# Designing a minibinder for a diatom peptidylprolyl isomerase

A tryptophan sits among tyrosines and phenylalanines at the binding site of our target, a peptidylprolyl isomerase from diatoms (Bacillariophyta). Every structure and outcome here comes from computation, with nothing measured in the laboratory.

Target sequence: MFTRRRTRGIKYQVTAPPTDSDSPSPVRGQKVKTKYTLWLNGFPEDTPSAQKIDSSKGPFGDKPFEFFAGVSQVIKGWDLTILDMKVGEERKLVIPAVLGYGEKGAGGQIPGGSTLYFKVELAEIGPAPSLNADQKKWLEDNPL

Starting binder, 68 residues: MTKEELKEEFKHFFKQNAILNPNTDAREAKEKAREKFSGVSQKEFDEILEEIEDVIDELFKGRRKKNQ

In silico complex, binder last:
Amino acid sequence: MFTRRRTRGIKYQVTAPPTDSDSPSPVRGQKVKTKYTLWLNGFPEDTPSAQKIDSSKGPFGDKPFEFFAGVSQVIKGWDLTILDMKVGEERKLVIPAVLGYGEKGAGGQIPGGSTLYFKVELAEIGPAPSLNADQKKWLEDNPL
Amino acid sequence: MTKEELKEEFKHFFKQNAILNPNTDAREAKEKAREKFSGVSQKEFDEILEEIEDVIDELFKGRRKKNQ
């Protein structure tokens, strides 16, 4: 069942359920692999104004993007979303600028104040993180 | 994979990093690239970075290395 929802200011719709609804979501510091596409101005199924900006699909196939979840390696809207997802799950996301690139934007392709339209699949969760004392302290000091 | 194909993979990776994290600068992205492309010899890695330096510079224009 696909229902439009909100979390932390992000609107989302589950477009594919997780492979196992009882599996864990990522914990902060875990490496994850994601497949994605980013549009501005809306999703292509909703408007001809949709502008594709970036995708995990590379020149030689879909290349999942790897990052450490929940530690600010990606925009805030992604960190908040990915920690709520499970492997195999796909979501459409509408991320407000404050959880994306703010008023500054990103490069020449994403103007300041842009709402971000993502389709994101959590393809893989890596092994549990092995955090040292400094990393654990940082997490305590930097709650999401 | 040919060198030219590998260059296109590198360009794609740098674009992903520039887009998905506006706080990443070119030096940090190159460090991530070393890990991502660990199967590439250091010599070929350095050659590719040099050959696509203009692309990297444009993607990360105006970004400065953040201190730890």

That tryptophan is the target's Trp78, which forms an aromatic pocket with Tyr36, Phe65 and Phe118. The binder's first helix sets Leu20 into this pocket, while its earlier turns run along a target loop containing Pro59 and Phe60. Each variant is compared with the parent sequence, meaning the best design so far.

## The second helix and the Phe60 loop

The lysine 36 to glutamate variant is a keeper, predicted to bind the target better. The binder's Lys36 only grazes the target's Glu66, and Glu36 has no steady partner in this model. Removing a positive charge may suit the surroundings, but the contacts do not explain the gain. Glu36 joins the parent sequence.

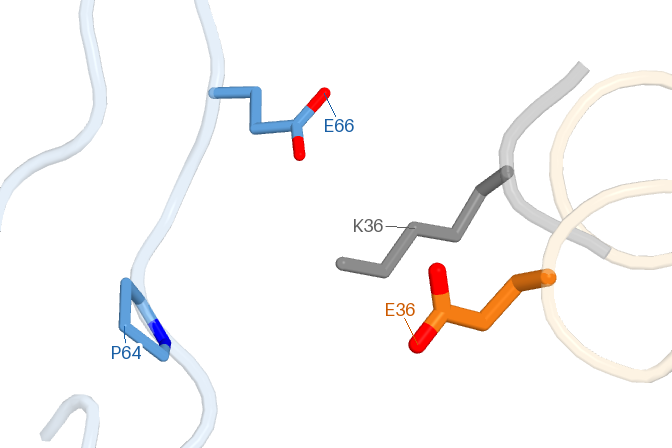
Lysine 36 to glutamate near the target's Pro64 and Glu66, with the old side chain gray, the new one orange and target residues blue. In every panel, a dashed line is a polar contact in that particular model; the text counts only contacts that most of the models share.

With glutamate 5 to glycine, the binder is expected to associate less readily than the parent sequence. Glu5, early in the first helix, rests against the target's Phe60, which glycine hardly reaches. Two links to the target's Lys63 also disappear: a salt bridge from Glu9 and a hydrogen bond from Gln16 to its backbone. Glycine probably costs both packing and helix stability.

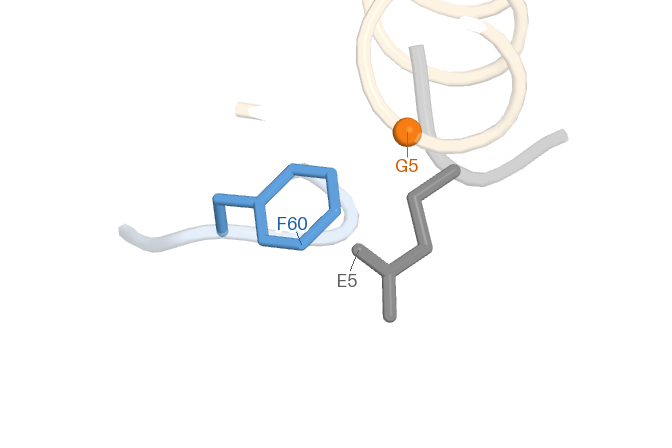
Glutamate 5 to glycine, beside the target's Phe60.

## The aromatic pocket

Changing leucine 20 to isoleucine gives a variant that underperforms the parent sequence in the prediction. Isoleucine keeps leucine's contacts with the target's Tyr36, Phe65, Trp78 and Phe118 and adds Val74, while Gln16 loses its bond to the Lys63 backbone. Touching more residues need not mean fitting better: isoleucine branches close to the main chain, which may sit awkwardly here.

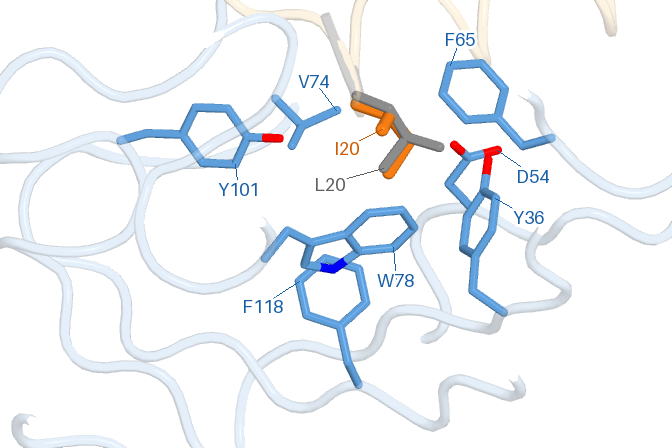
Leucine 20 to isoleucine, among the target's Tyr36, Phe65, Val74, Trp78 and Phe118.

The leucine 20 to valine variant is dropped, as it is predicted to bind worse. Valine also picks up the target's Val74 but no longer reaches Phe118, and the same Gln16 bond is lost. It shares isoleucine's early branch and is shorter, so it probably fills the pocket less well than leucine.

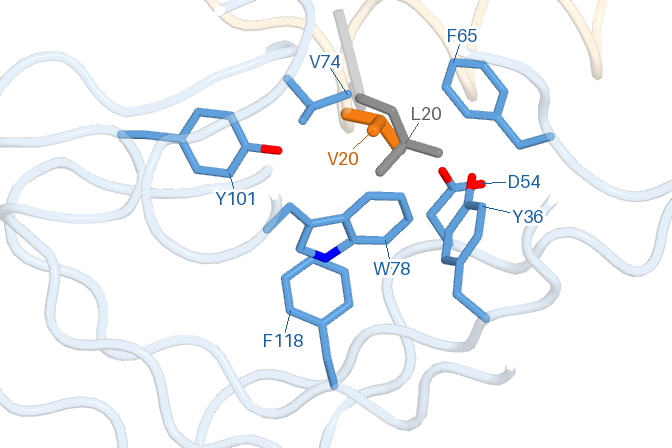
Leucine 20 to valine, with the target's Tyr36, Phe65, Val74, Trp78 and Phe118.

## The loop from Ser55 to Lys63

With glutamate 9 to tryptophan, the modelled complex forms less readily. Glu9, in the first helix, lies against the target's Phe60, hydrogen bonds to its backbone and pairs with Lys63. Tryptophan touches both residues but makes neither polar link. The binder's Glu36 gains contact with Lys63, while Gln16 loses its bond there. Added aromatic surface apparently cannot replace what glutamate offers.

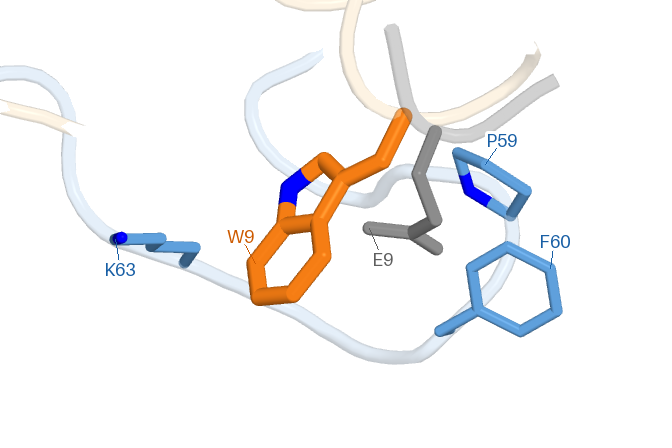
Glutamate 9 to tryptophan, by the target's Pro59, Phe60 and Lys63.

The substitution of histidine 12 to glutamine falls short of the parent sequence in computed binding. One turn further along the helix, His12 hydrogen bonds to the target's Ser55 backbone and lies against Ser56, Gly58, Pro59 and Lys63. Glutamine bonds to the backbones of Ser55 and Ser56 but gives up that packing. Gln16 trades its Lys63 backbone bond for one to Ser55, and Glu9 loses its bond to Phe60. The flat histidine ring seems to support this loop in a way hydrogen bonds alone do not.

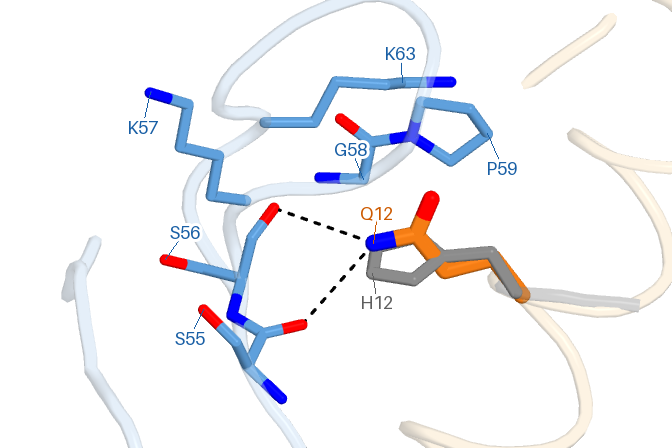
Histidine 12 to glutamine, along the target's loop from Ser55 to Pro59 and near Lys63.

## The pocket and its rim

The leucine 20 to lysine variant is rejected, with far worse predicted binding. Where leucine nestles among the target's aromatic rings, lysine yields no reliable bound arrangement, so its contacts cannot be described. A likely cause is the cost of stripping water from a charged amine in a hydrophobic pocket.

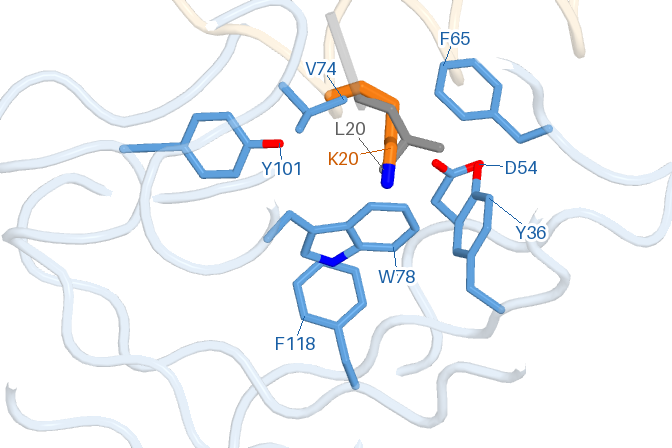
Leucine 20 to lysine, with the target's Tyr36, Phe65, Trp78 and Phe118.

With asparagine 21 to leucine, the binder is expected to associate far more readily. Asn21, in the loop just after the first helix, touches the target's Gln73. Leucine keeps that contact and adds Phe65, plausibly extending the hydrophobic cover over the pocket's rim. The gain comes despite losing the Glu9 salt bridge and Gln16 hydrogen bond to Lys63, so neither seems essential. Leu21 is carried forward.

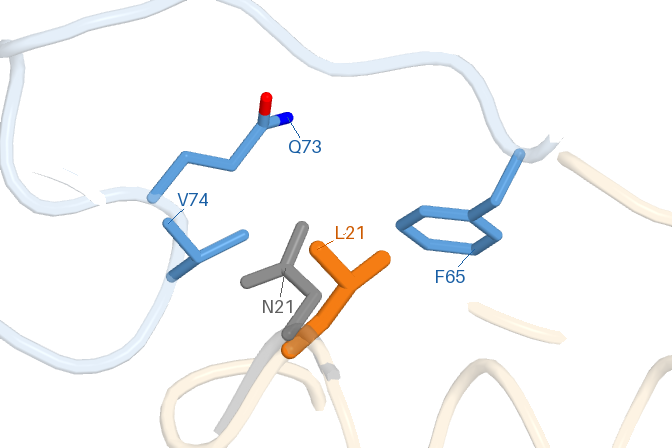
Asparagine 21 to leucine, beside the target's Phe65, Gln73 and Val74.

## Along the first helix

Changing glutamate 8 to lysine gives a variant that roughly matches the parent sequence in the prediction. Both side chains lean on the target's Pro59, and both offer methylene groups for such a contact, which may be why the charge matters little. Glu8 stays.

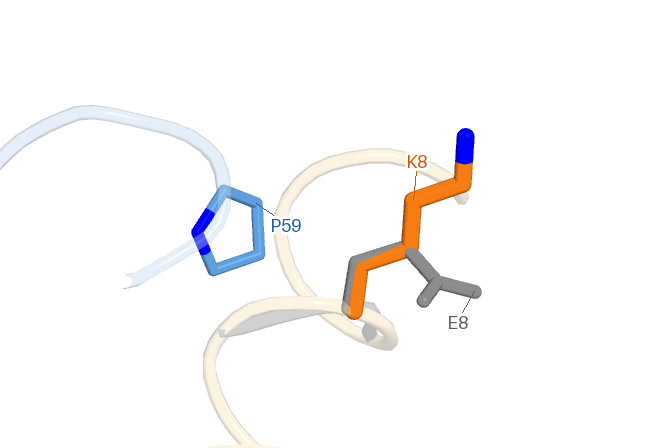
Glutamate 8 to lysine, next to the target's Pro59.

The leucine 20 to methionine variant is kept, with better predicted binding. Methionine meets the same target residues as leucine: Tyr36, Phe65, Trp78 and Phe118. Elsewhere, the binder's Ile19 and Leu59 gain contact with the target's Gln109, while Glu8 leaves Pro59. A flexible, unbranched chain with a polarizable sulfur may settle more comfortably among the rings. The parent sequence now carries Met20, Leu21 and Glu36.

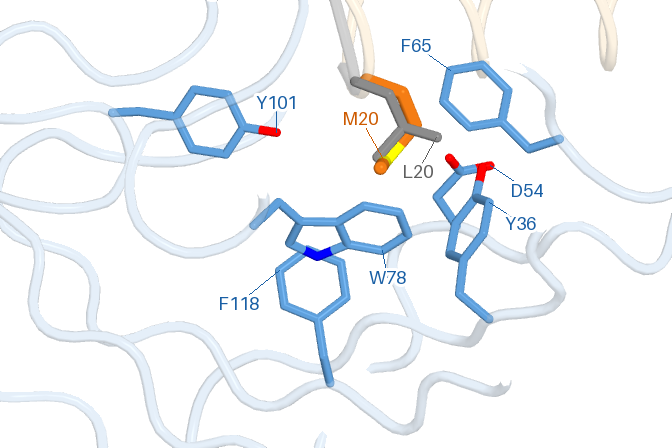
Leucine 20 to methionine, among the target's Tyr36, Phe65, Trp78 and Phe118.

## The second and third helices

With leucine 59 to glutamine, the modelled complex forms about as readily as before. The binder's Leu59, in the third helix, rests on the target's Gln109, which glutamine only brushes. Meanwhile Glu8 returns to the target's Pro59. These peripheral contacts appear to count for little, and the edit is not retained.

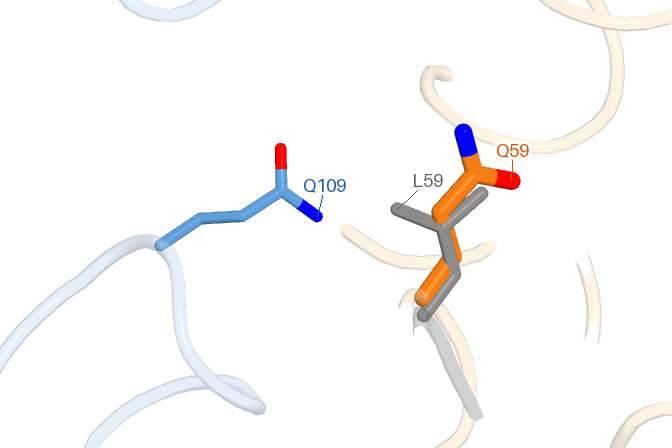
Leucine 59 to glutamine, near the target's Gln109.

The substitution of glutamate 31 to lysine is level with the parent sequence in computed binding. Neither residue at this second-helix position holds a steady contact with the target, which probably explains the tolerance. The binder's Ile19 slips off Gln109 at no evident cost.

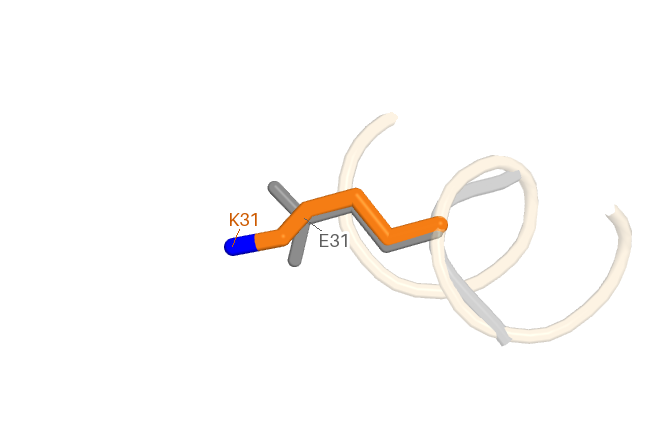
Glutamate 31 to lysine, with no target residue close enough to be drawn.

The lysine 43 to glutamate variant brings no predicted gain or loss. This third-helix position has no steady target partner before or after. The binder's Glu8 regains the target's Pro59, while Ile19 and Leu59 both leave Gln109. Evidently, making the binder more negative is not enough by itself.

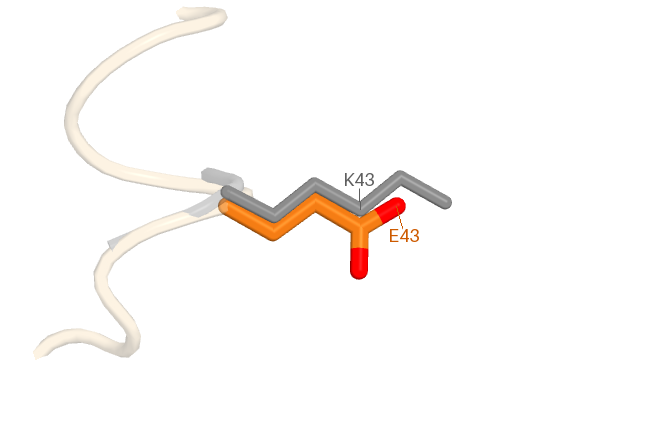
Lysine 43 to glutamate, with no target residue near enough to be shown.

## Around Phe60, Lys63 and Tyr36

With glutamate 5 to methionine, the binder is expected to associate as readily as the parent sequence. Methionine lies on the target's Phe60 just as glutamate does, and Glu8 regains Pro59. Taken with the glycine variant, this suggests that position 5 needs a helix-friendly side chain that reaches the ring, charged or not. Glu5 remains.

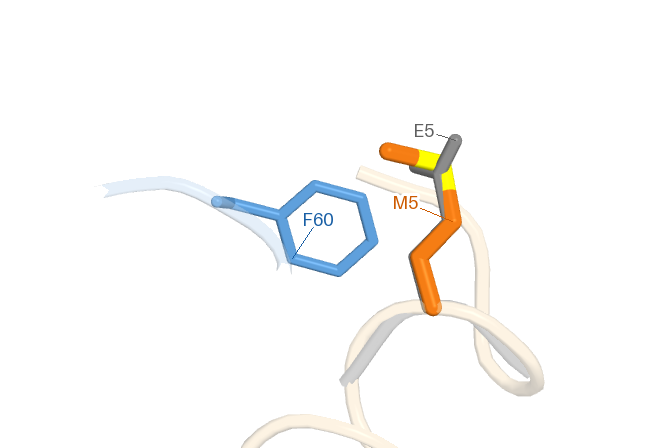
Glutamate 5 to methionine, against the target's Phe60.

Changing glutamate 36 to leucine gives a variant that ties with the parent sequence in the prediction. In the current parent, the binder's Glu36 forms a salt bridge with the target's Lys63. Leucine makes no steady contact, and the binder's Leu59 also leaves Gln109. The bridge seems dispensable, perhaps because water competes for both charges.

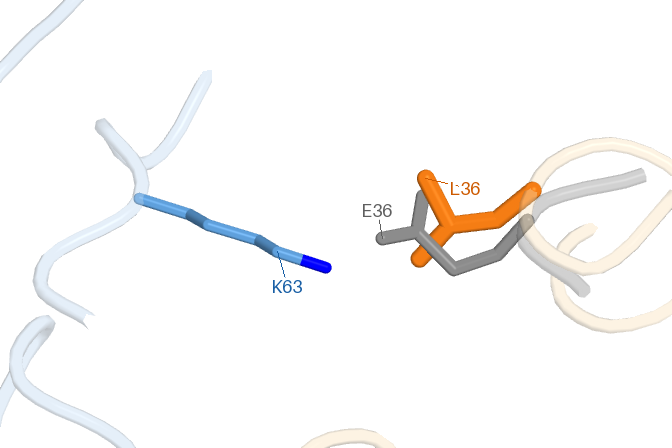
Glutamate 36 to leucine, near the target's Lys63.

The glutamine 16 to arginine variant is discarded, as it is predicted to bind worse. Gln16, one helical turn before Met20, hydrogen bonds to the target's Tyr36 and touches Phe65. Arginine contacts both rings but gives up the Tyr36 bond, bonding instead to the Lys63 backbone. Glu9 recovers its Lys63 salt bridge, while Pro22 loses the target's Val74. The pocket's edge probably prefers a smaller, neutral partner for Tyr36.

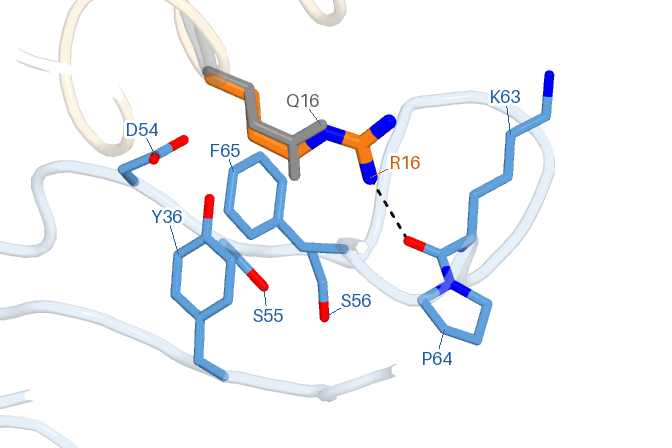
Glutamine 16 to arginine, with the target's Tyr36, Lys63 and Phe65.

With glutamate 36 to alanine, the modelled complex forms about as readily as the parent's. As with leucine, the salt bridge to the target's Lys63 goes, along with the contact between the binder's Leu59 and Gln109. Since glutamate, leucine and alanine fare alike, the earlier gain here may owe more to removing lysine than to adding an acid. Glu36 stays.

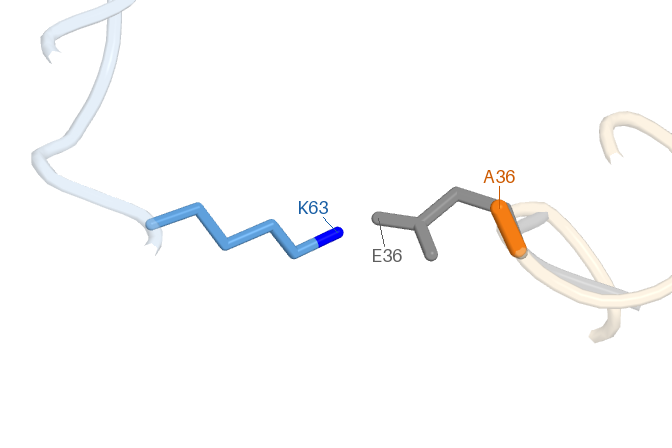
Glutamate 36 to alanine, beside the target's Lys63.

## What this target wants

The best design combines lysine 36 to glutamate, asparagine 21 to leucine and leucine 20 to methionine. It is predicted to bind far better than the start, with a confidently modelled interface.

Final binder: MTKEELKEEFKHFFKQNAIMLPNTDAREAKEKAREEFSGVSQKEFDEILEEIEDVIDELFKGRRKKNQ

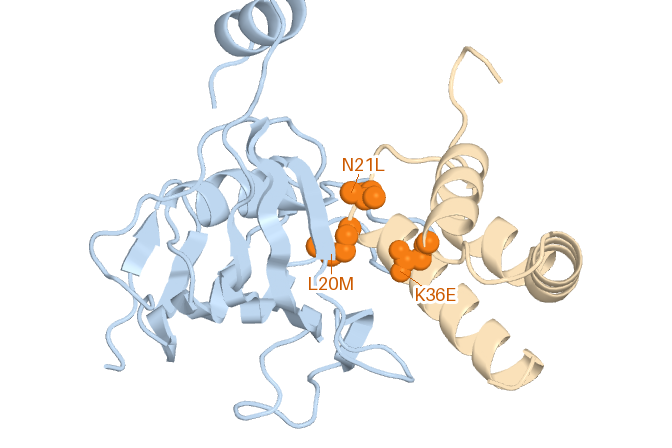
The whole final complex, with the target pale blue, the binder pale orange and side chains that differ from the start as orange spheres.

The predictions favor an interface carried by the binder's first helix and the loop after it. Position 20 wants a hydrophobic side chain that reaches into the target's Trp78 pocket without branching near the main chain, methionine being the best tried. Position 21 favors leucine against Phe65. Gln16 supplies a neutral hydrogen bond to the target's Tyr36, His12 lays a ring along the Ser55 to Pro59 stretch, and Glu9 and a long side chain at position 5 flank Phe60.

Binder positions 8, 31, 43 and 59 tolerate the edits tried, and position 36 accepts acidic or nonpolar residues. Above all, the predictions argue against lysine at position 20. They also disfavor isoleucine or valine there, glycine at 5, tryptophan at 9, glutamine at 12, arginine at 16 and lysine at 36.